Side-chain substitutions in a nanobody designed against methylated-DNA--[protein]-cysteine S-methyltransferase

An arginine projects from a helix near the N terminus of methylated-DNA--[protein]-cysteine S-methyltransferase, offering a binder both a positive charge and a long aliphatic stem. The site around it takes in the tyrosines of the same helix and a neighbouring proline-rich stretch. The binder considered here is a nanobody (VHH).

Target sequence: MAEQHPQFFSYVYRLVSQVPKGKVVTYGQVAALLGAPRAARAVGTALRYLPPPLSRSVPWQRVINSSGGISIRGDVFRVDEQRLVLENEGIEFSRSGKVDLKKYQWTGPKQKIKTPRWAEW

Starting nanobody sequence: QVQLVESGGGMVQPGGSLRLSCAASGFTFSDYIMSWVRRAPGKGPEWVSVIDFESPLISYADSVEGRFTISRDNAKNTLYLQMNSLKPEDTALYYCARMNSNFSGADFYWGQGTQVTVSS

This is the structural model for those sequences.
């Protein structure tokens, strides 16, 4: 399909840039907060294509799957690199390699993010 | 009929300055992440700088930070790169790039490039 949502990746990056050090979000949570609750895969794609200079401003490492696990679906960084960065930020992993979402999941931005109506694109 | 046309390249001595421009047409410029990418002789592409359509997300490669400034004028559909304190290693073909994005993936649209040569 031709591009239908030229701004979606930008909104992913803006939202993820607000995730505080020591917190995580899930791919589905990001999608839902952006008003596109079915777009969790596209959130992953946006982070996969994150231009390297933006990795300083967009903490892609803080985005994990809904089981508390680290994604390996073609990320720019290796799985072990993501875990090390999160541990350096104060996040603890269980023996099974999972993050306790009850402890570390970010509750979202203080102000709701205004987004385009994605279905109209 | 997306078009990105870079200009402002040229030859300059080390320590000099250049300002690159990228004129965009055929799309809603203000909706897109824009970037500068360079390709030095014998090397692959290197991201230089990235700017989203709102200023807080601006970033630079380590090699140019403090010397280069990316900016955009959405009213004029133009992307800029101010390059100061130029070094011979900045010699490259500089491309303006638009990030295409959608739910199924991403790609980049590139201009033709403008040559920057830094030598005495």
């Amino acid at each position: 399909m031709a591009e239908q949502h030229p701004q979606f990746f930008s909104y992913v990056y803006r939202l993820v840039s607000q995730v505080p050090k020591g917190k995580v979000v899930t791919y589905g949570q990001v999608a839902a907060l952006l008003g596109a609750p079915r777009a969790a895969r596209a959130v992953g794609t946006a982070l996969r294509y994150l231009p390297p200079p933006l990795s300083r401003s967009v903490p892609w490492q803080r985005v994990i799957n809904s089981s508390g696990g680290i994604s390996i679906r073609g990320d720019v960084f290796r799985v072990d690199e993501q875990r090390l960065v999160l541990e350096n930020e104060g996040i603890e992993f269980s023996r099974s390699g999972k993050v306790d979402l009850k402890k570390y999941q970010w509750t979202g931005p203080k102000q709701k993010i205004k987004t385009p109506r994605w279905a109209e694109w | 009929q997306v078009q990105l046309v870079e200009s402002g390249g040229g030859m300059v001595q080390p320590g000099g300055s250049l300002r690159l421009s990228c004129a965009a047409s055929g799309f809603t410029f203000s909706d897109y992440i824009m970037s500068w990418v360079r390709r030095a002789p014998g090397k692959g592409p290197e991201w230089v700088s990235v700017i989203d359509f709102e200023s807080p997300l601006i970033s630079y490669a380590d090699s140019v930070e403090g010397r280069f400034t990316i900016s955009r004028d959405n009213a004029k559909n133009t992307l800029y790169l101010q390059m100061n304190s130029l070094k011979p290693e900045d010699t490259a073909l500089y491309y303006c790039a638009r990030m295409n994005s959608n739910f199924s993936g991403a790609d980049f649209y590139w201009g033709q490039g403008t040559q920057v040569t830094v030598s005495s």

Residues are numbered sequentially along each chain, not by an antibody scheme. All structures, and every gain or loss in binding, come from computation and have not been checked by experiment.

In the starting design, the arginine, target Arg14, forms salt bridges with Asp52 and Glu54 of the nanobody's CDR2, while Phe53 of that loop lies along the helix. Binder Trp47, Val50 and Ser59 cover target Pro51 to Leu54, and framework Asp62 and Glu65 pair with target Arg56. Each step makes a substitution in the parent, meaning the best design up to that point.

Step 1, P56F in CDR2, is predicted to bind more tightly. The proline has no stable contact with the target, whereas the phenylalanine rests against target Arg14. Covering the arginine's side chain plausibly accounts for the gain, although removing a proline may also relax the loop. The gain comes even though binder Tyr32 leaves target Pro6 and binder Glu65 loses its salt bridge to target Arg56. P56F is carried forward.

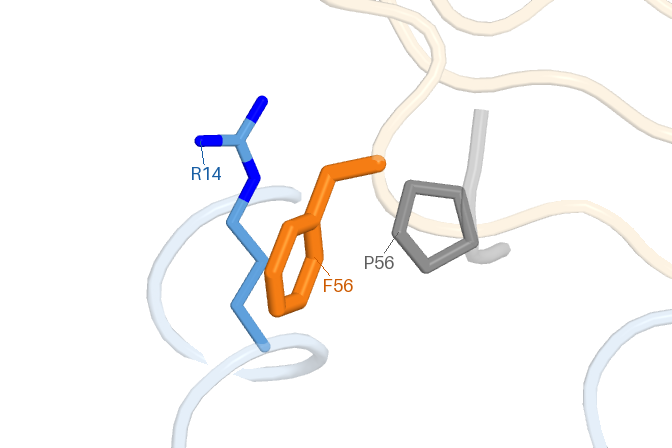
P56F beside target Arg14, with the old side chain in gray, the new one in orange and the target in blue. Each close-up shows one of several predicted models, with close polar atoms joined by dashes; the text goes by what most predictions agree on, which may be fewer bonds.

In step 2, N102I in CDR3 is predicted to bind far more weakly. In the parent, Asn102 hydrogen-bonds to the backbone of target Gln4 and lies against Gln4, His5 and Pro6. Isoleucine, whose side chain cannot form that bond, instead meets target Phe9 and Tyr49, and the nanobody shifts on the target. CDR2 picks up some contacts, but in CDR1 Asp31 loses its hydrogen bond to target Gln7 and Ile33 separates from target Ser10 and Tyr13. The new hydrophobic contacts apparently fail to repay this disruption, and the parent stays.

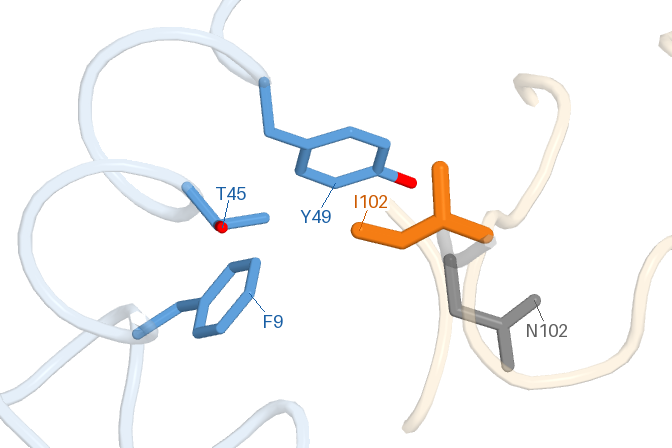
N102I with target Phe9, Thr45 and Tyr49, the old binder superimposed on the new pose.

Step 3 introduces E54Q in CDR2, which is computed to be strongly unfavorable. Glu54 both lies against target Arg14 and forms a salt bridge with it. Glutamine has nearly the same shape but no charge, so the lost ion pair is the likely cause. The variant cannot be placed reliably on the target, however, which leaves its contacts unknown. It is not kept.

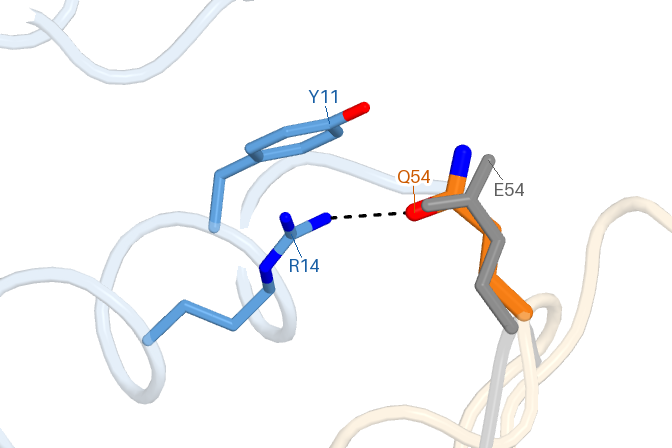
E54Q with target Tyr11 and Arg14.

With E54D at the same position, step 4 is predicted to bind better. Aspartate preserves the salt bridge to target Arg14 while giving up the glutamate's nonpolar contact with it. Elsewhere, the bridge between binder Glu65 and target Arg56 returns, and binder Ser101 loses a hydrogen bond to the backbone of target Pro6. A shorter, less flexible acid may hold its charge in place at lower cost. The parent becomes E54D/P56F.

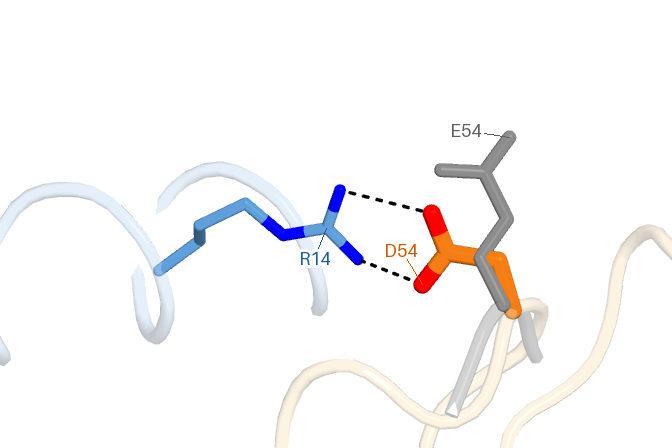
E54D next to target Arg14.

Step 5, I33M in CDR1, leaves predicted binding about the same. Isoleucine touches target Ser10 and Tyr13, while the longer methionine keeps Tyr13 and exchanges Ser10 for Pro51 and Leu54. Hydrogen bonds also appear from binder Asp52 to target Ser10 and from binder Ser101 to the backbone of target Pro6. These additions bring no evident net benefit, and Ile33 is retained.

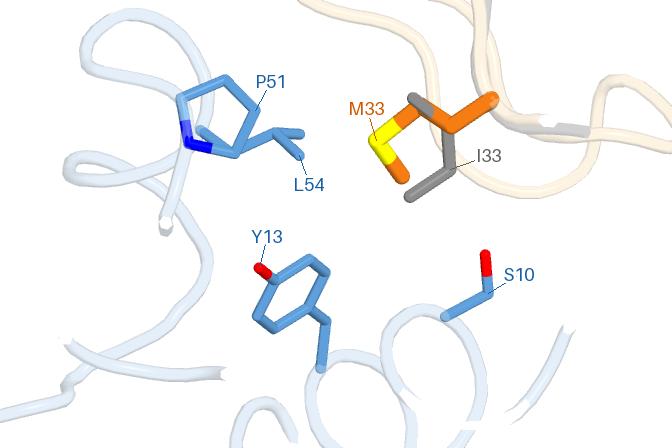
I33M among target Ser10, Tyr13, Pro51 and Leu54.

The neighbouring substitution Y32G, in step 6, is computed to be roughly neutral. Glycine gives up the tyrosine's contact with target Pro6, and binder Asp31 loses its hydrogen bond to target Gln7, while binder Phe103 gains contact with target Phe8 and Ala39. Either the changes offset one another or this part of CDR1 contributes little. The parent is unchanged.

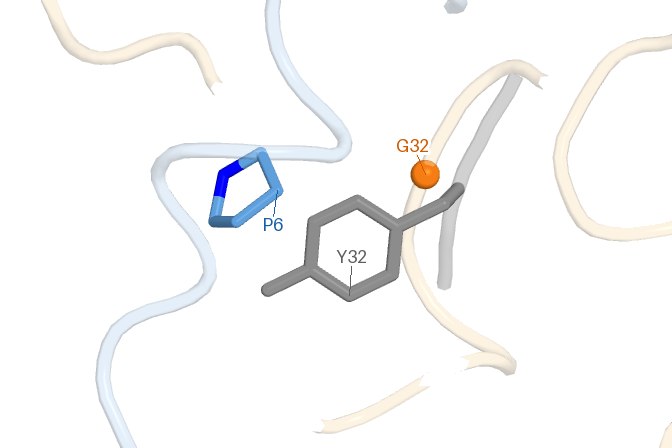
Y32G beside target Pro6.

In step 7, F103Y in CDR3 is predicted to bind about as well as the parent. Phenylalanine touches target Glu3. Tyrosine keeps that contact, adds a main-chain hydrogen bond with the Glu3 backbone, and reaches target Arg41, Ala42 and Thr45. The contacts do not explain why this wider footprint brings no gain. Phe103 stays.

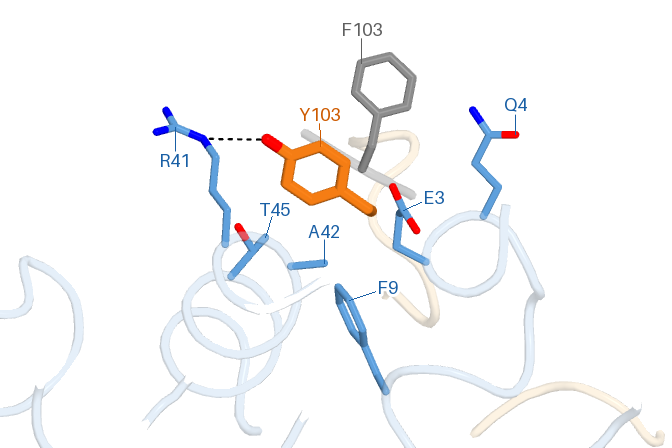
F103Y with target Glu3, Gln4, Phe9, Arg41, Ala42 and Thr45.

Step 8 makes F108W, near the end of CDR3, and the variant is predicted to bind more tightly. Phenylalanine only grazes target Pro51, whereas the larger indole settles against it. Proline rings sit well on aromatic faces, so closing this gap is a reasonable explanation. The parent is now E54D/P56F/F108W.

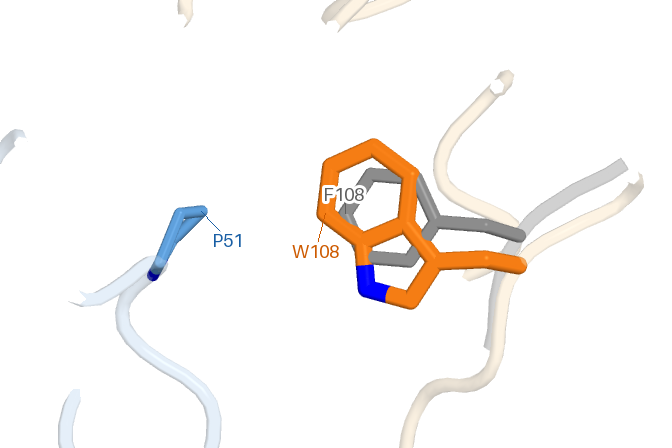
F108W next to target Pro51.

F56I, in step 9, makes no appreciable difference to predicted binding. Isoleucine lies against target Arg14 as phenylalanine does, which suggests that the benefit at binder position 56 does not require an aromatic ring. Phe56 is kept.

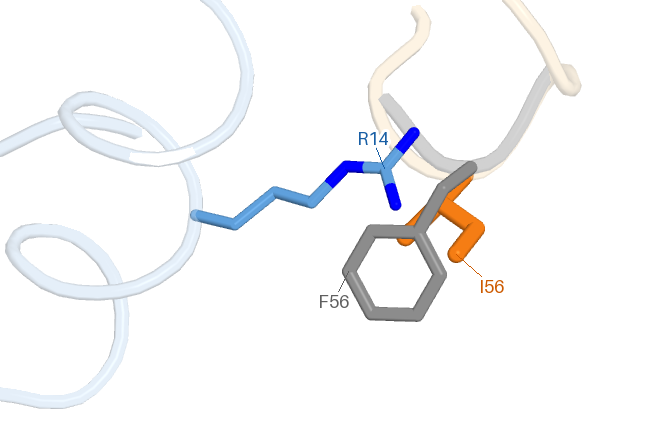
F56I beside target Arg14.

Step 10, A106W in CDR3, is predicted to bind worse. Alanine touches target Tyr49, and tryptophan extends this to target Phe9 and Thr45, but the backbone hydrogen bond between binder Phe103 and target Thr45 disappears. The bulky ring may push the adjoining part of the loop out of place. The substitution is dropped.

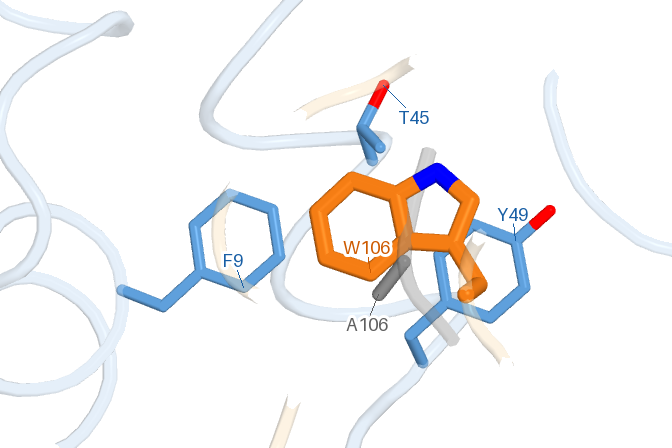
A106W with target Phe9, Thr45 and Tyr49.

In step 11, A106F is also computed to be unfavorable. Phenylalanine adds target Phe9 to the alanine's contact with Tyr49, and the same hydrogen bond from binder Phe103 to target Thr45 is lost. The shared result suggests that there is too little room here for an aromatic side chain. Ala106 remains.

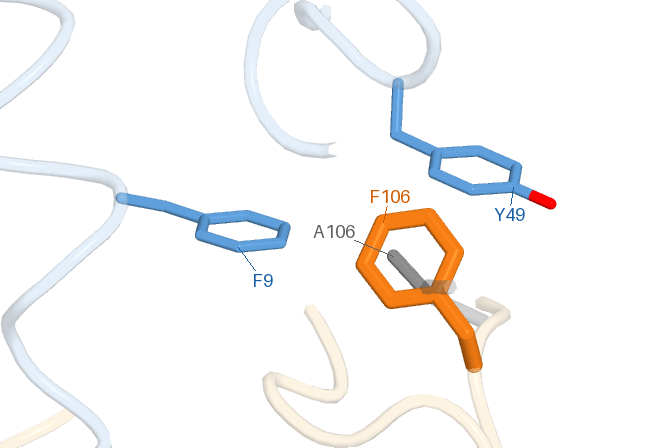
A106F with target Phe9 and Tyr49.

Step 12 places V50Y at the start of CDR2 and is predicted to bind more weakly. Valine fits against target Pro51, Pro53 and Leu54, whereas tyrosine misses Pro53. Binder Ile33 and Met99 also part from target Tyr13 and Tyr49, respectively, and binder Tyr60 loses its backbone hydrogen bond with target Arg56. Such scattered losses are consistent with a large ring wedging the surfaces apart. Val50 is retained.

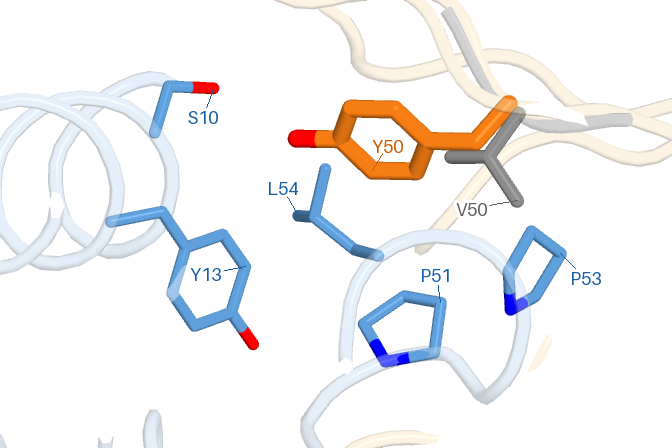
V50Y among target Ser10, Tyr13, Pro51, Pro53 and Leu54.

For S59L in CDR2, step 13, predicted binding is far worse. Serine touches target Pro53 and Leu54 and hydrogen-bonds to the Pro53 backbone. Leucine touches both residues and target Ser57 as well, but has no hydroxyl for that bond. The penalty probably reflects nonpolar bulk placed next to a backbone group that has lost its partner. The parent stands.

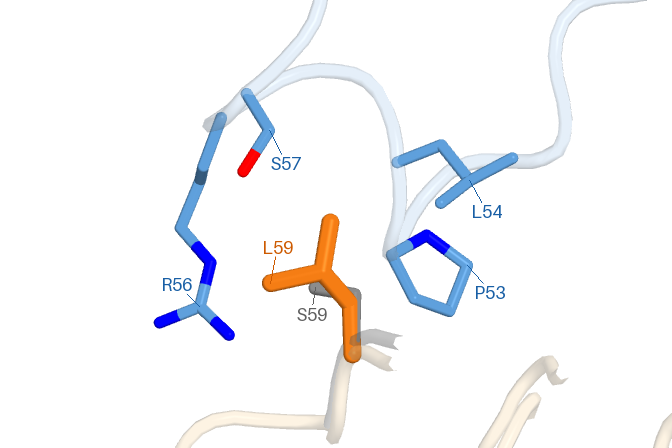
S59L with target Pro53, Leu54, Arg56 and Ser57.

Step 14, F56Y, is computed to be essentially neutral. Tyrosine meets target Arg14 as phenylalanine does, and its hydroxyl adds no new interaction. Phenylalanine, isoleucine and tyrosine thus appear interchangeable here, and the parent keeps Phe56.

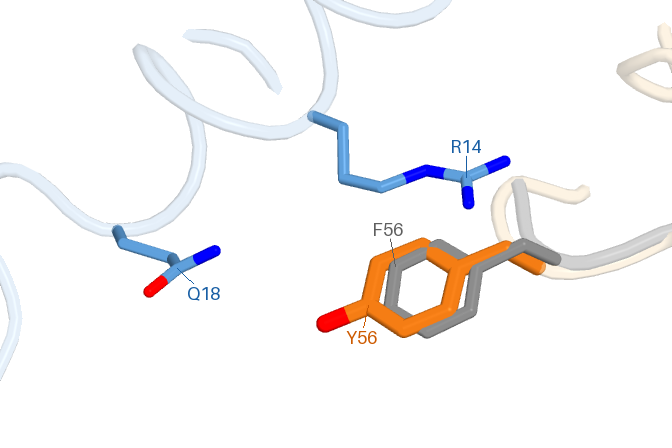
F56Y with target Arg14 and Gln18.

In step 15, D54P is predicted to bind worse. Proline still touches target Arg14 but cannot form the aspartate's salt bridge, and binder Phe103 moves from target Glu3 to Trp121. Both uncharged replacements at position 54 fare worse than their acidic parents, which supports a role for the charge, although the contacts do not show why proline costs less than glutamine. Asp54 is retained.

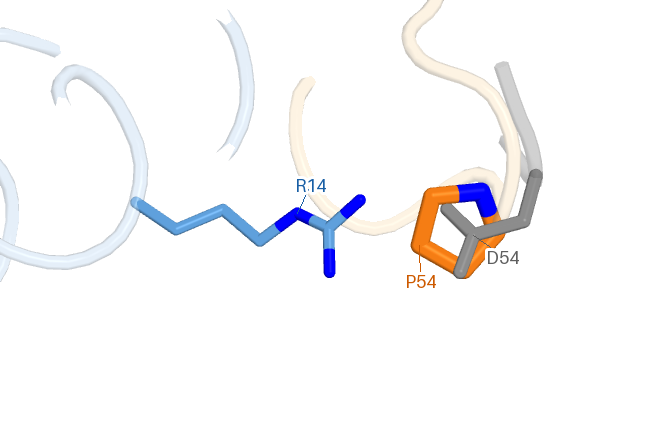
D54P next to target Arg14.

The best design overall is E54D/P56F/F108W. It is predicted to bind far more tightly than the starting nanobody, and its interface is modelled with confidence.

Final nanobody sequence: QVQLVESGGGMVQPGGSLRLSCAASGFTFSDYIMSWVRRAPGKGPEWVSVIDFDSFLISYADSVEGRFTISRDNAKNTLYLQMNSLKPEDTALYYCARMNSNFSGADWYWGQGTQVTVSS

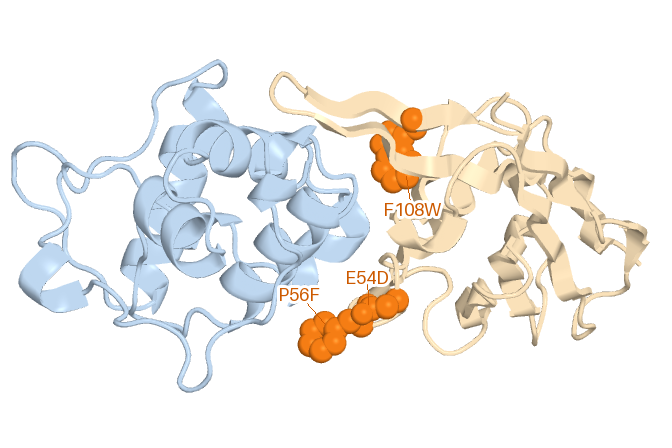
The whole final complex, with the target in pale blue, the binder in pale orange and the side chains changed by E54D/P56F/F108W as orange spheres.

Against this target, the predictions favor a binder that surrounds target Arg14 with both negative charge and nonpolar surface. In the nanobody, that means an acid at position 54, preferably aspartate, alongside Asp52 and Phe53, and a sizeable hydrophobic or aromatic residue at 56. On the target's proline-rich stretch, they favor tryptophan at binder position 108, a compact valine at 50, and a serine at 59 that can hydrogen-bond to the target backbone, with binder Asp62 and Glu65 pairing with target Arg56 nearby. Asparagine is strongly preferred to isoleucine at binder position 102, although its contacts do not persist in the final model, while positions 32, 33 and 103 tolerate the substitutions tried. The predictions disfavor removing the charge at 54, placing aromatic rings at 50 or 106, and exchanging the polar residues at 59 or 102 for branched hydrophobic ones, even when the new side chain reaches additional target residues.